Client: The target is a flagellar biogenesis protein from Pseudoalteromonas.

Target sequence: MDNKTELCIQQLNSQISSLEALTQLLDEELTALSSRNGDGLKDIARQKITFLNTIQKTDKDLSTFPADIFKDPDVVPLTKKVNTLLHKCKNQNEVNAKAAHLANMTVRELKEILIGTPTSTTYTEEGSVVENVGELVKNLKA

Starting nanobody, numbered sequentially: QVQLVESGGGLVQVGGSLRLSCVVSGSDFSFQNAGWYRQAPGKRREMVADIRVSGDTDYAGSVKGRFTISRDNAKKTSYLQMNNVKPEDTGVYYCRLYRYGDYWGQGTQVTVSS

Structure prediction before any mutation:
């Protein structure tokens, strides 16, 4: 196993760990939404942004490896695990978005909790989705 | 389920041009590296061109200067522009996505004739 392959495996394992942590955090988010725990949601949103930034950074680093490394028998299973976890996180995030809507939380308050930046000073109607944290976050939300 | 659908193959005259497209569904294309591979009768499948999420590209020596790979993340599509085609470019062209998983299209035939 050469040095570039070992570095790729290290990055994939880091990505797996981050995605597993995000999955657990999304479970906690659903619980907090069900109990309308606003203080808990604020803390979860802060942690969620940290994991999403880490996942995005690791994703960018992974994009720099040569194509043939991703054919390596030791690498392929890890890449498939990352893909499965990304799909799982996207599905859970869609569930959480629906739960937030059903809990009648205002979109402004939820957006402020999840991204830390208001999208509007007032909001009174149908929810708008959080769209501006980055491509990875948008994909996870969608 | 991830699906890759190639199009744009067919018959092209020596020295002509052809543009292959690969439309992706069931995965977020923006996370993936994309490649084009080809297989001529009786030969192994070989890399032709590769474009990573960063935009960095690599080409097989036999196609450098003649082929250009590009991507459109909004359309979930990779492209292979084939210029100045030669008889040795004849084969089945496959698109590939990798990095998170490893996925292949069904292939599209390119035939270069005089």
């Amino acid at each position: 196993m050469d040095n570039k392959t070992e570095l790729c495996i290290q990055q994939l394992n880091s990505q797996i760990s981050s995605l597993e942590a995000l999955t657990q955090l999304l479970d906690e988010e659903l619980t907090a939404l069900s109990s309308r725990n606003g203080d808990g949601l604020k803390d979860i949103a802060r942690q969620k942004i940290t994991f999403l930034n880490t996942i995005q950074k690791t994703d960018k680093d992974l994009s720099t490896f040569p194509a043939d490394i991703f054919k390596d028998p030791d690498v392929v299973p890890l890449t498939k695990k990352v893909n499965t976890l990304l799909h799982k996180c996207k599905n859970q995030n869609e569930v959480n978005a629906k739960a937030a809507h059903l809990a009648n939380m205002t979109v402004r308050e939820l957006k402020e909790i999840l991204i830390g930046t208001p999208t509007s000073t007032t909001y009174t109607e149908e929810g708008s989705v959080v769209e501006n944290v980055g491509e990875l976050v948008k994909n996870l939300k969608a | 389920q991830v699906q890759l659908v190639e199009s744009g193959g067919g018959l092209v005259q020596v020295g002509g041009s052809l543009r292959l497209s690969c439309v992706v569904s069931g995965s977020d294309f923006s996370f993936q590296n994309a490649g084009w591979y080809r297989q001529a009768p009786g030969k192994r499948r070989e890399m032709v061109a590769d474009i990573r999420v960063s935009g960095d590209t690599d080409y097989a020596g036999s196609v450098k200067g003649r082929f250009t790979i590009s991507r459109d993340n909004a359309k979930k599509t990779s492209y292979l522009q084939m210029n100045n085609v030669k008889p040795e470019d004849t084969g089945v062209y496959y698109c590939r996505l990798y990095r998170y998983g490893d996925y292949w299209g069904q292939g599209t035939q390119v035939t270069v004739s005089s």

Consultant: All structures and binding outcomes here are computed, and none has been measured.

Client: What happens with S to L at position 30 and R to N at position 99 of the binder?

Consultant: The variant ranks lower than the start, with no reliable pose. In CDR3, R99 forms a salt bridge with target D59 and lies against L62, S63 and F70. Asparagine is shorter and neutral, so that pairing is probably lost, though the CDR1 mutation at 30 may contribute.

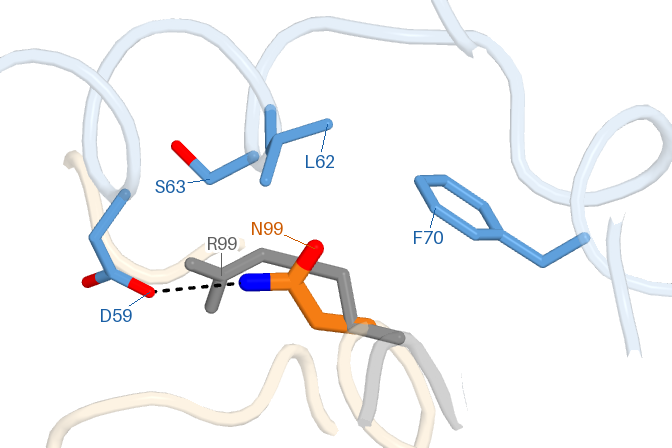
R to N at position 99 near target D59, L62, S63 and F70, with the old side chain gray, the new one orange and target residues blue. Here and below, any dashes link polar atoms that lie close in one sampled model; the text follows the consensus of the predictions, so the two can differ.

Client: And S to Y at position 30 alone?

Consultant: It underperforms the start in silico, and its placement is uncertain. S30 only grazes target N139, so lost contacts explain little. The ring may be too bulky here.

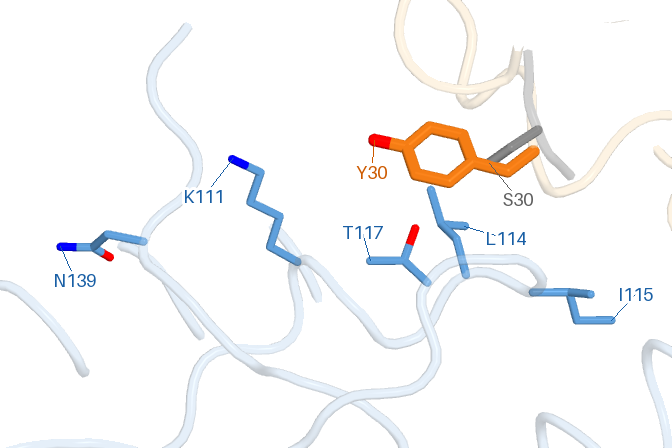
S to Y at position 30, with target K111, L114, I115, T117 and N139.

Client: What about Q to R at position 32 with Y to E at position 100?

Consultant: Predicted binding is weaker, without a dependable pose. Q32 hardly meets the target, but Y100 hydrogen-bonds to target D59 and rests on L62, V82, N83 and L86. Glutamate plausibly suits neither that largely hydrophobic patch nor the nearby acid, although the mutations aren't separated.

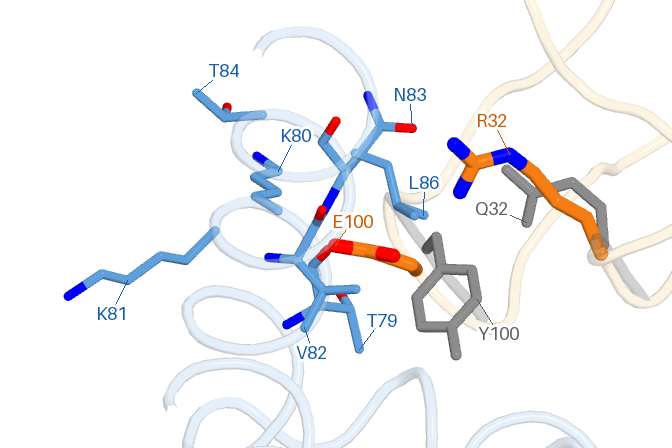
Y to E at position 100 and Q to R at position 32, overlaid on the earlier pose near target V82, N83 and L86.

Client: N to D at position 33?

Consultant: This ranks far higher and becomes the running best. N33 in CDR1 brushes target S63 and F70, and D33 only S63, so its own contacts don't explain the gain. The pose shifts: binder D28 and F31 reach target H87, and binder R52 bonds to the backbone of target S63, while binder V53 and R99 give up some contacts.

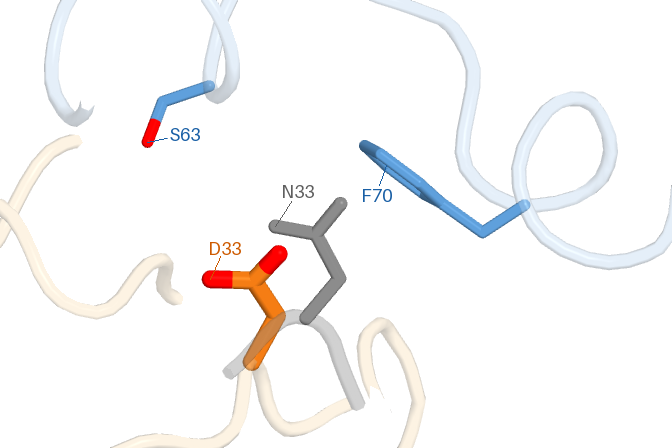
N to D at position 33, beside target S63 and F70.

Client: Building on that, D to S at position 28 and Y to S at position 100?

Consultant: The modelled interface deteriorates sharply, leaving no trustworthy pose. D28 pairs with target K90 and touches H87, while Y100 now covers target T79, V82, N83 and L86. Serine supplies neither the charge nor the broad surface, and either loss could matter.

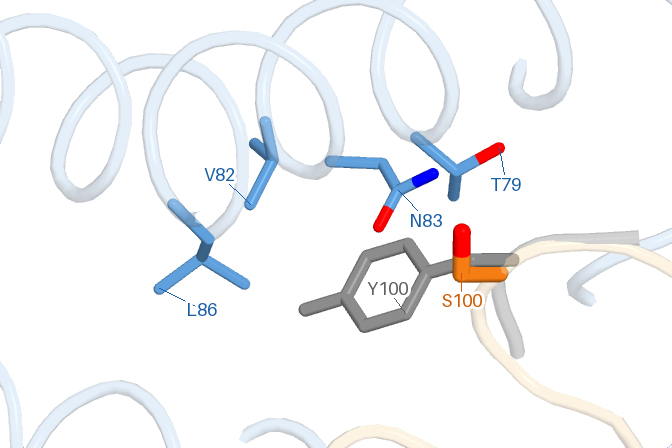
Y to S at position 100, overlaid on the earlier pose with target T79, V82, N83 and L86.

Client: S to L at position 54 with R to L at position 99?

Consultant: That is a much poorer predicted binder, with no settled placement. S54 in CDR2 only skims target D59 and S63. Leucine at 99 might still pack against target L62 and F70, but cannot keep arginine's salt bridge to D59 or side-chain hydrogen bond to S63. That is my main suspect.

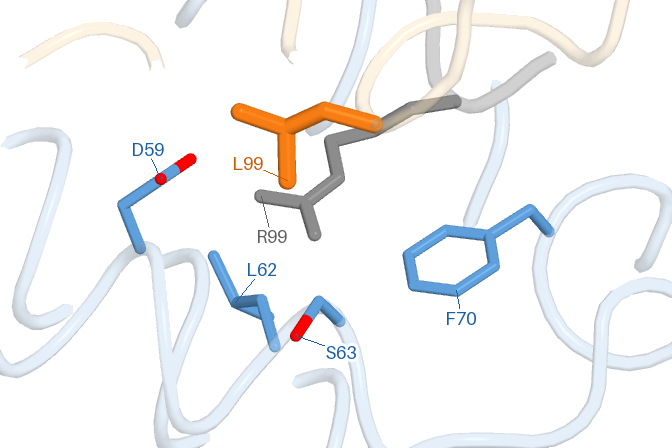
R to L at position 99, with target D59, L62, S63 and F70.

Client: F to V at position 31 and Y to E at position 100?

Consultant: The variant ranks far below the running best and docks unconvincingly. F31 lies against target L86, H87, L136 and N139, so both binder rings contact L86. Removing them together probably strips away much of the hydrophobic packing.

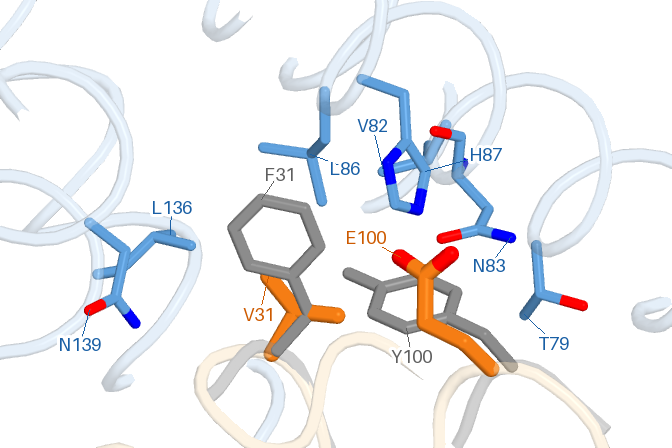
F to V at position 31 and Y to E at position 100, overlaid on the earlier pose around target V82, N83, L86 and H87.

Client: D to E at position 28 plus D to Y at position 102?

Consultant: Predicted binding is much weaker, and no clear pose emerges. Each aspartate pairs with a target lysine, D28 with K90 and D102 with K71. Glutamate keeps the charge whereas tyrosine removes it, making position 102 the likelier cause, though the longer acid could also fit badly.

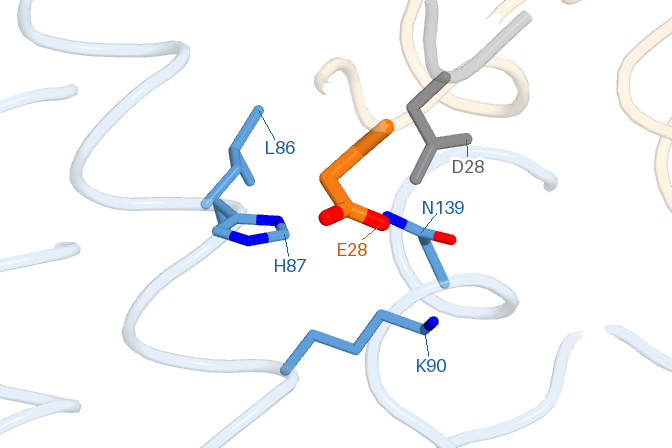
D to E at position 28, near target L86, H87, K90 and N139.

Client: Y to S at position 98?

Consultant: It underperforms by a wide margin in silico, with no reliable pose. Y98 in CDR3 sits against target A67 and F70. Serine is probably too small and polar to cover that nonpolar surface.

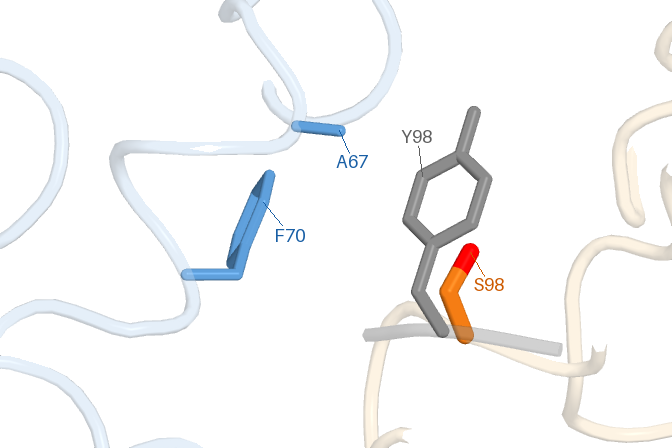
Y to S at position 98, beside target A67 and F70.

Client: R to K at position 52?

Consultant: The modelled interface improves, giving a new running best. Like arginine, lysine in this CDR2 position hydrogen-bonds to the backbone of target S63 and F65. The benefit may come from a shift in pose: binder R96 bonds to the backbone of target A67, and binder R99 to that of target D59. However, packing on target H87 and the salt bridge from binder D56 to target K60 are lost.

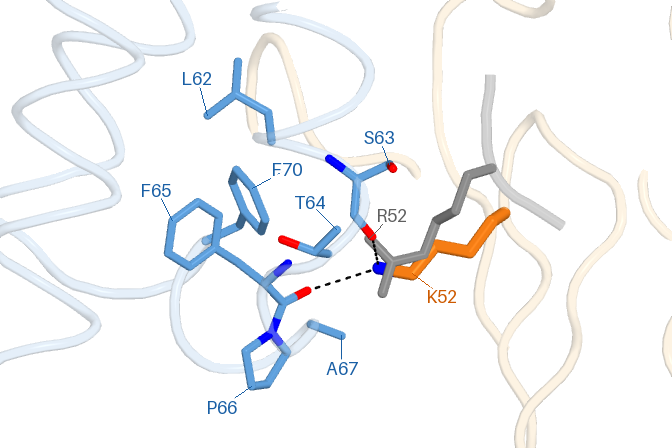
R to K at position 52, with target residues including S63 and F65.

Client: Q to L at position 32 together with R to K at position 99?

Consultant: The pair outperforms the running best in silico and is carried forward. L32, like glutamine, only grazes target N83. K99 keeps the salt bridge to target D59 and the packing on F70, adds L62, and trades a hydrogen bond to the D59 backbone for one to S63. Binder D28 and F31 also settle against target K90. Lysine appears to fit, but neither mutation can take sole credit.

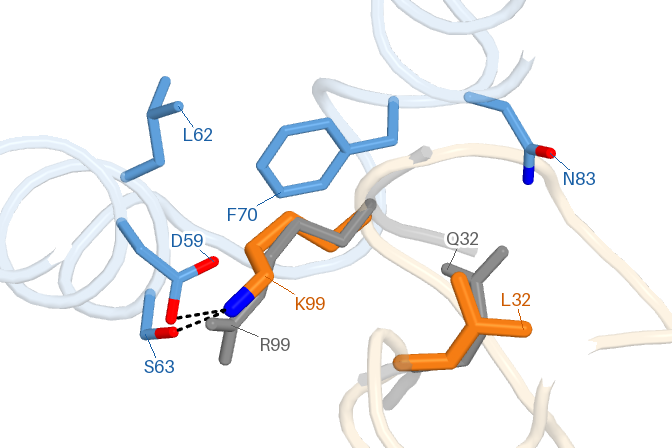
R to K at position 99 and Q to L at position 32, with target D59, L62, S63, F70 and N83.

Client: Y to S at position 103?

Consultant: This one ranks lower. Y103 only brushes target N83, and serine makes no lasting contact. The backbone of binder Y100 also loses its hydrogen bond to target N83, so the ring may help position CDR3.

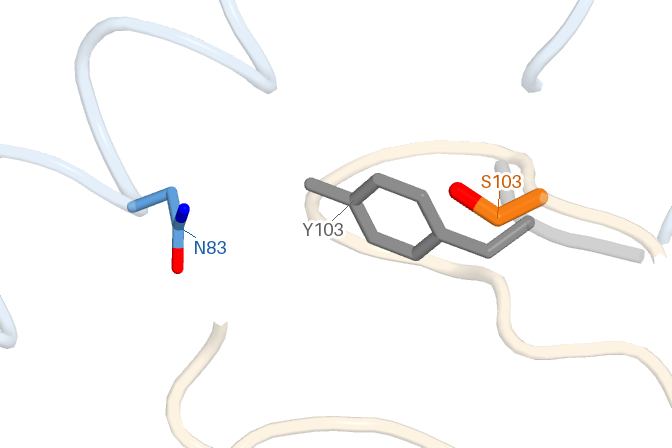
Y to S at position 103, near target N83.

Client: D to I at position 102?

Consultant: Predicted binding is far weaker, and the pose becomes uncertain. D102 rests against target K71, though without a salt bridge in the running best. Isoleucine may remove a useful attraction to that lysine.

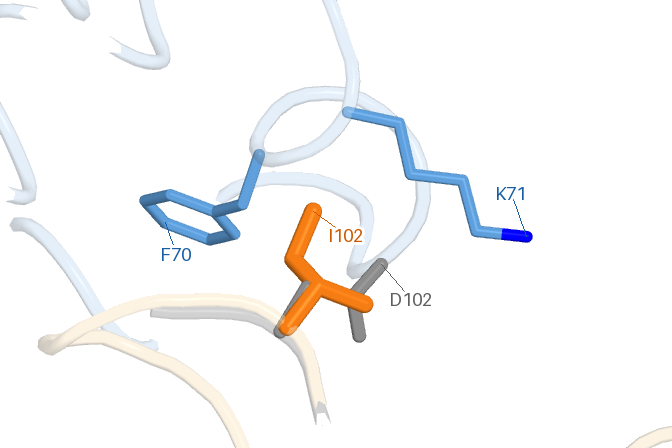
D to I at position 102, overlaid on the earlier pose with target F70 and K71.

Client: D to S at position 33 and K to R at position 99?

Consultant: The variant ranks far lower, though it keeps a pose. D33 by now hydrogen-bonds to target S63, whereas serine has no steady partner. R99 retains the salt bridge to target D59, but CDR1 loses some packing on target H87 and K90. Arginine served in earlier running bests, so I suspect position 33 more.

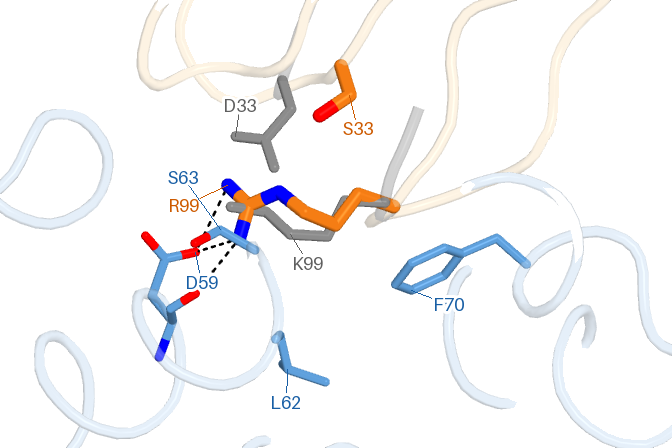
K to R at position 99 and D to S at position 33, with target D59, L62, S63 and F70.

Client: Y to M at position 98 with G to S at position 101?

Consultant: This is a better predicted binder, and it becomes the running best. M98 keeps contact with target A67 but not F70, and the light touch at 101 moves from target T79 to N83. Binder D56 regains its salt bridge to target K60, and binder K99 bonds to the backbone of target D59, while binder R96 leaves target A67. Methionine may provide the nonpolar bulk that serine lacks at 98, but the gain belongs to the pair.

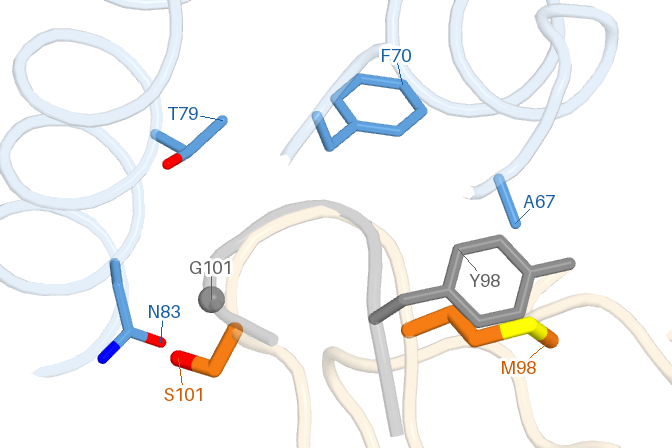
Y to M at position 98 and G to S at position 101, with target A67, F70, T79 and N83.

Client: D to S at position 33 by itself?

Consultant: The modelled interface deteriorates markedly, with no dependable pose. D33 hydrogen-bonds to target S63, which serine may be too short to reach. Since asparagine also does much worse here, the negative charge probably matters too.

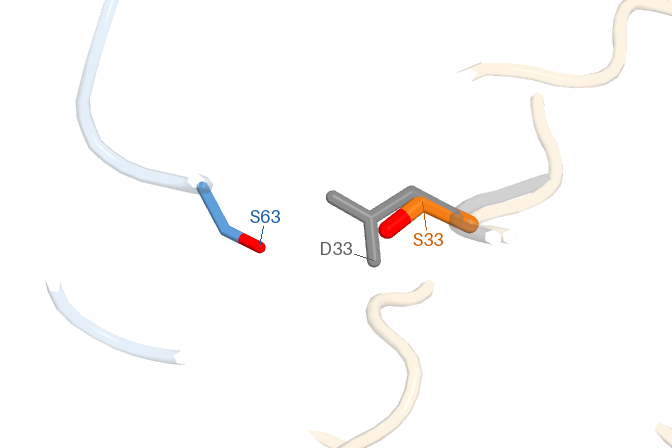
D to S at position 33, overlaid on the earlier pose beside target S63.

Client: D to N at position 102?

Consultant: It is a far poorer predicted binder and cannot be placed reliably. Asparagine nearly matches aspartate in shape but is neutral. Together with the isoleucine and tyrosine variants, this suggests that the charge beside target K71 is what counts.

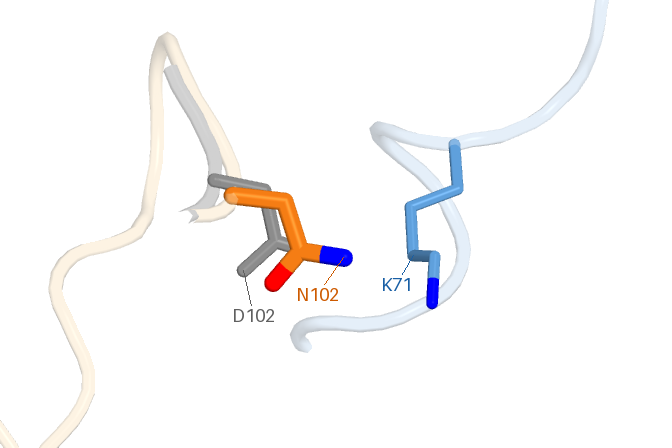
D to N at position 102, overlaid on the earlier pose beside target K71.

Client: S to Y at position 30 and K to F at position 99?

Consultant: They underperform heavily in silico, with no convincing pose. S30 has no steady target contact, while K99 bonds to target D59 and S63 and packs against L62 and F70. Phenylalanine cannot make those side-chain bonds, but tyrosine at 30 ranks lower even alone, so both may contribute.

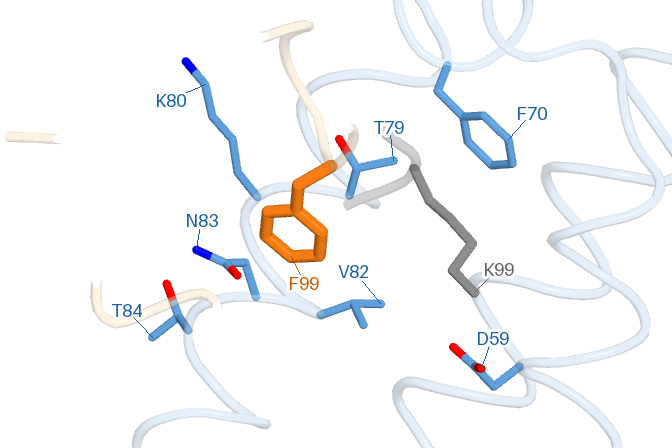
K to F at position 99, overlaid on the earlier pose with target residues including D59 and F70.

Client: Which design comes out best overall?

Consultant: The one carrying D33, K52, L32, K99, M98 and S101. It ranks far above the start, and its interface is predicted with confidence.

Final sequence: QVQLVESGGGLVQVGGSLRLSCVVSGSDFSFLDAGWYRQAPGKRREMVADIKVSGDTDYAGSVKGRFTISRDNAKKTSYLQMNNVKPEDTGVYYCRLMKYSDYWGQGTQVTVSS

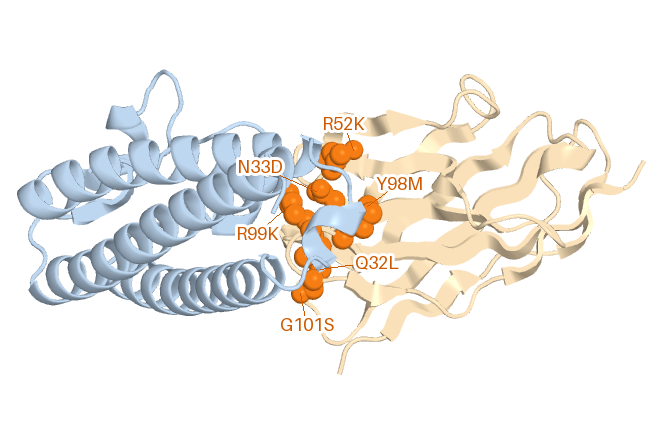
The final complex, with the target pale blue, the binder pale orange and side chains that differ from the start as orange spheres.

Client: So what does this target want from a binder?

Consultant: The predictions favor a nonpolar center surrounded by matched charges on the target's helices. Binder Y100 covers target L12, L62, V82 and L86 and hydrogen-bonds to Q15 and D59. Binder F31 meets target L86, H87 and K90, and a sizeable nonpolar residue at 98 covers target A67.

Around these, they favor a long positive side chain at binder 99 for target D59, and aspartate at 33 and lysine at 52 near target S63. Binder aspartates at 28, 56 and 102 suit target K90, K60 and K71 respectively, and binder R96 pairs with target D68, although 56 and 96 are never varied.

The clearest things to avoid, from single mutations, are tyrosine at 30, serine at 33, 98 or 103, and a neutral residue at 102. Removing the charge at 99 or the rings at 31 and 100 also looks unfavorable, though that evidence comes only from paired mutations.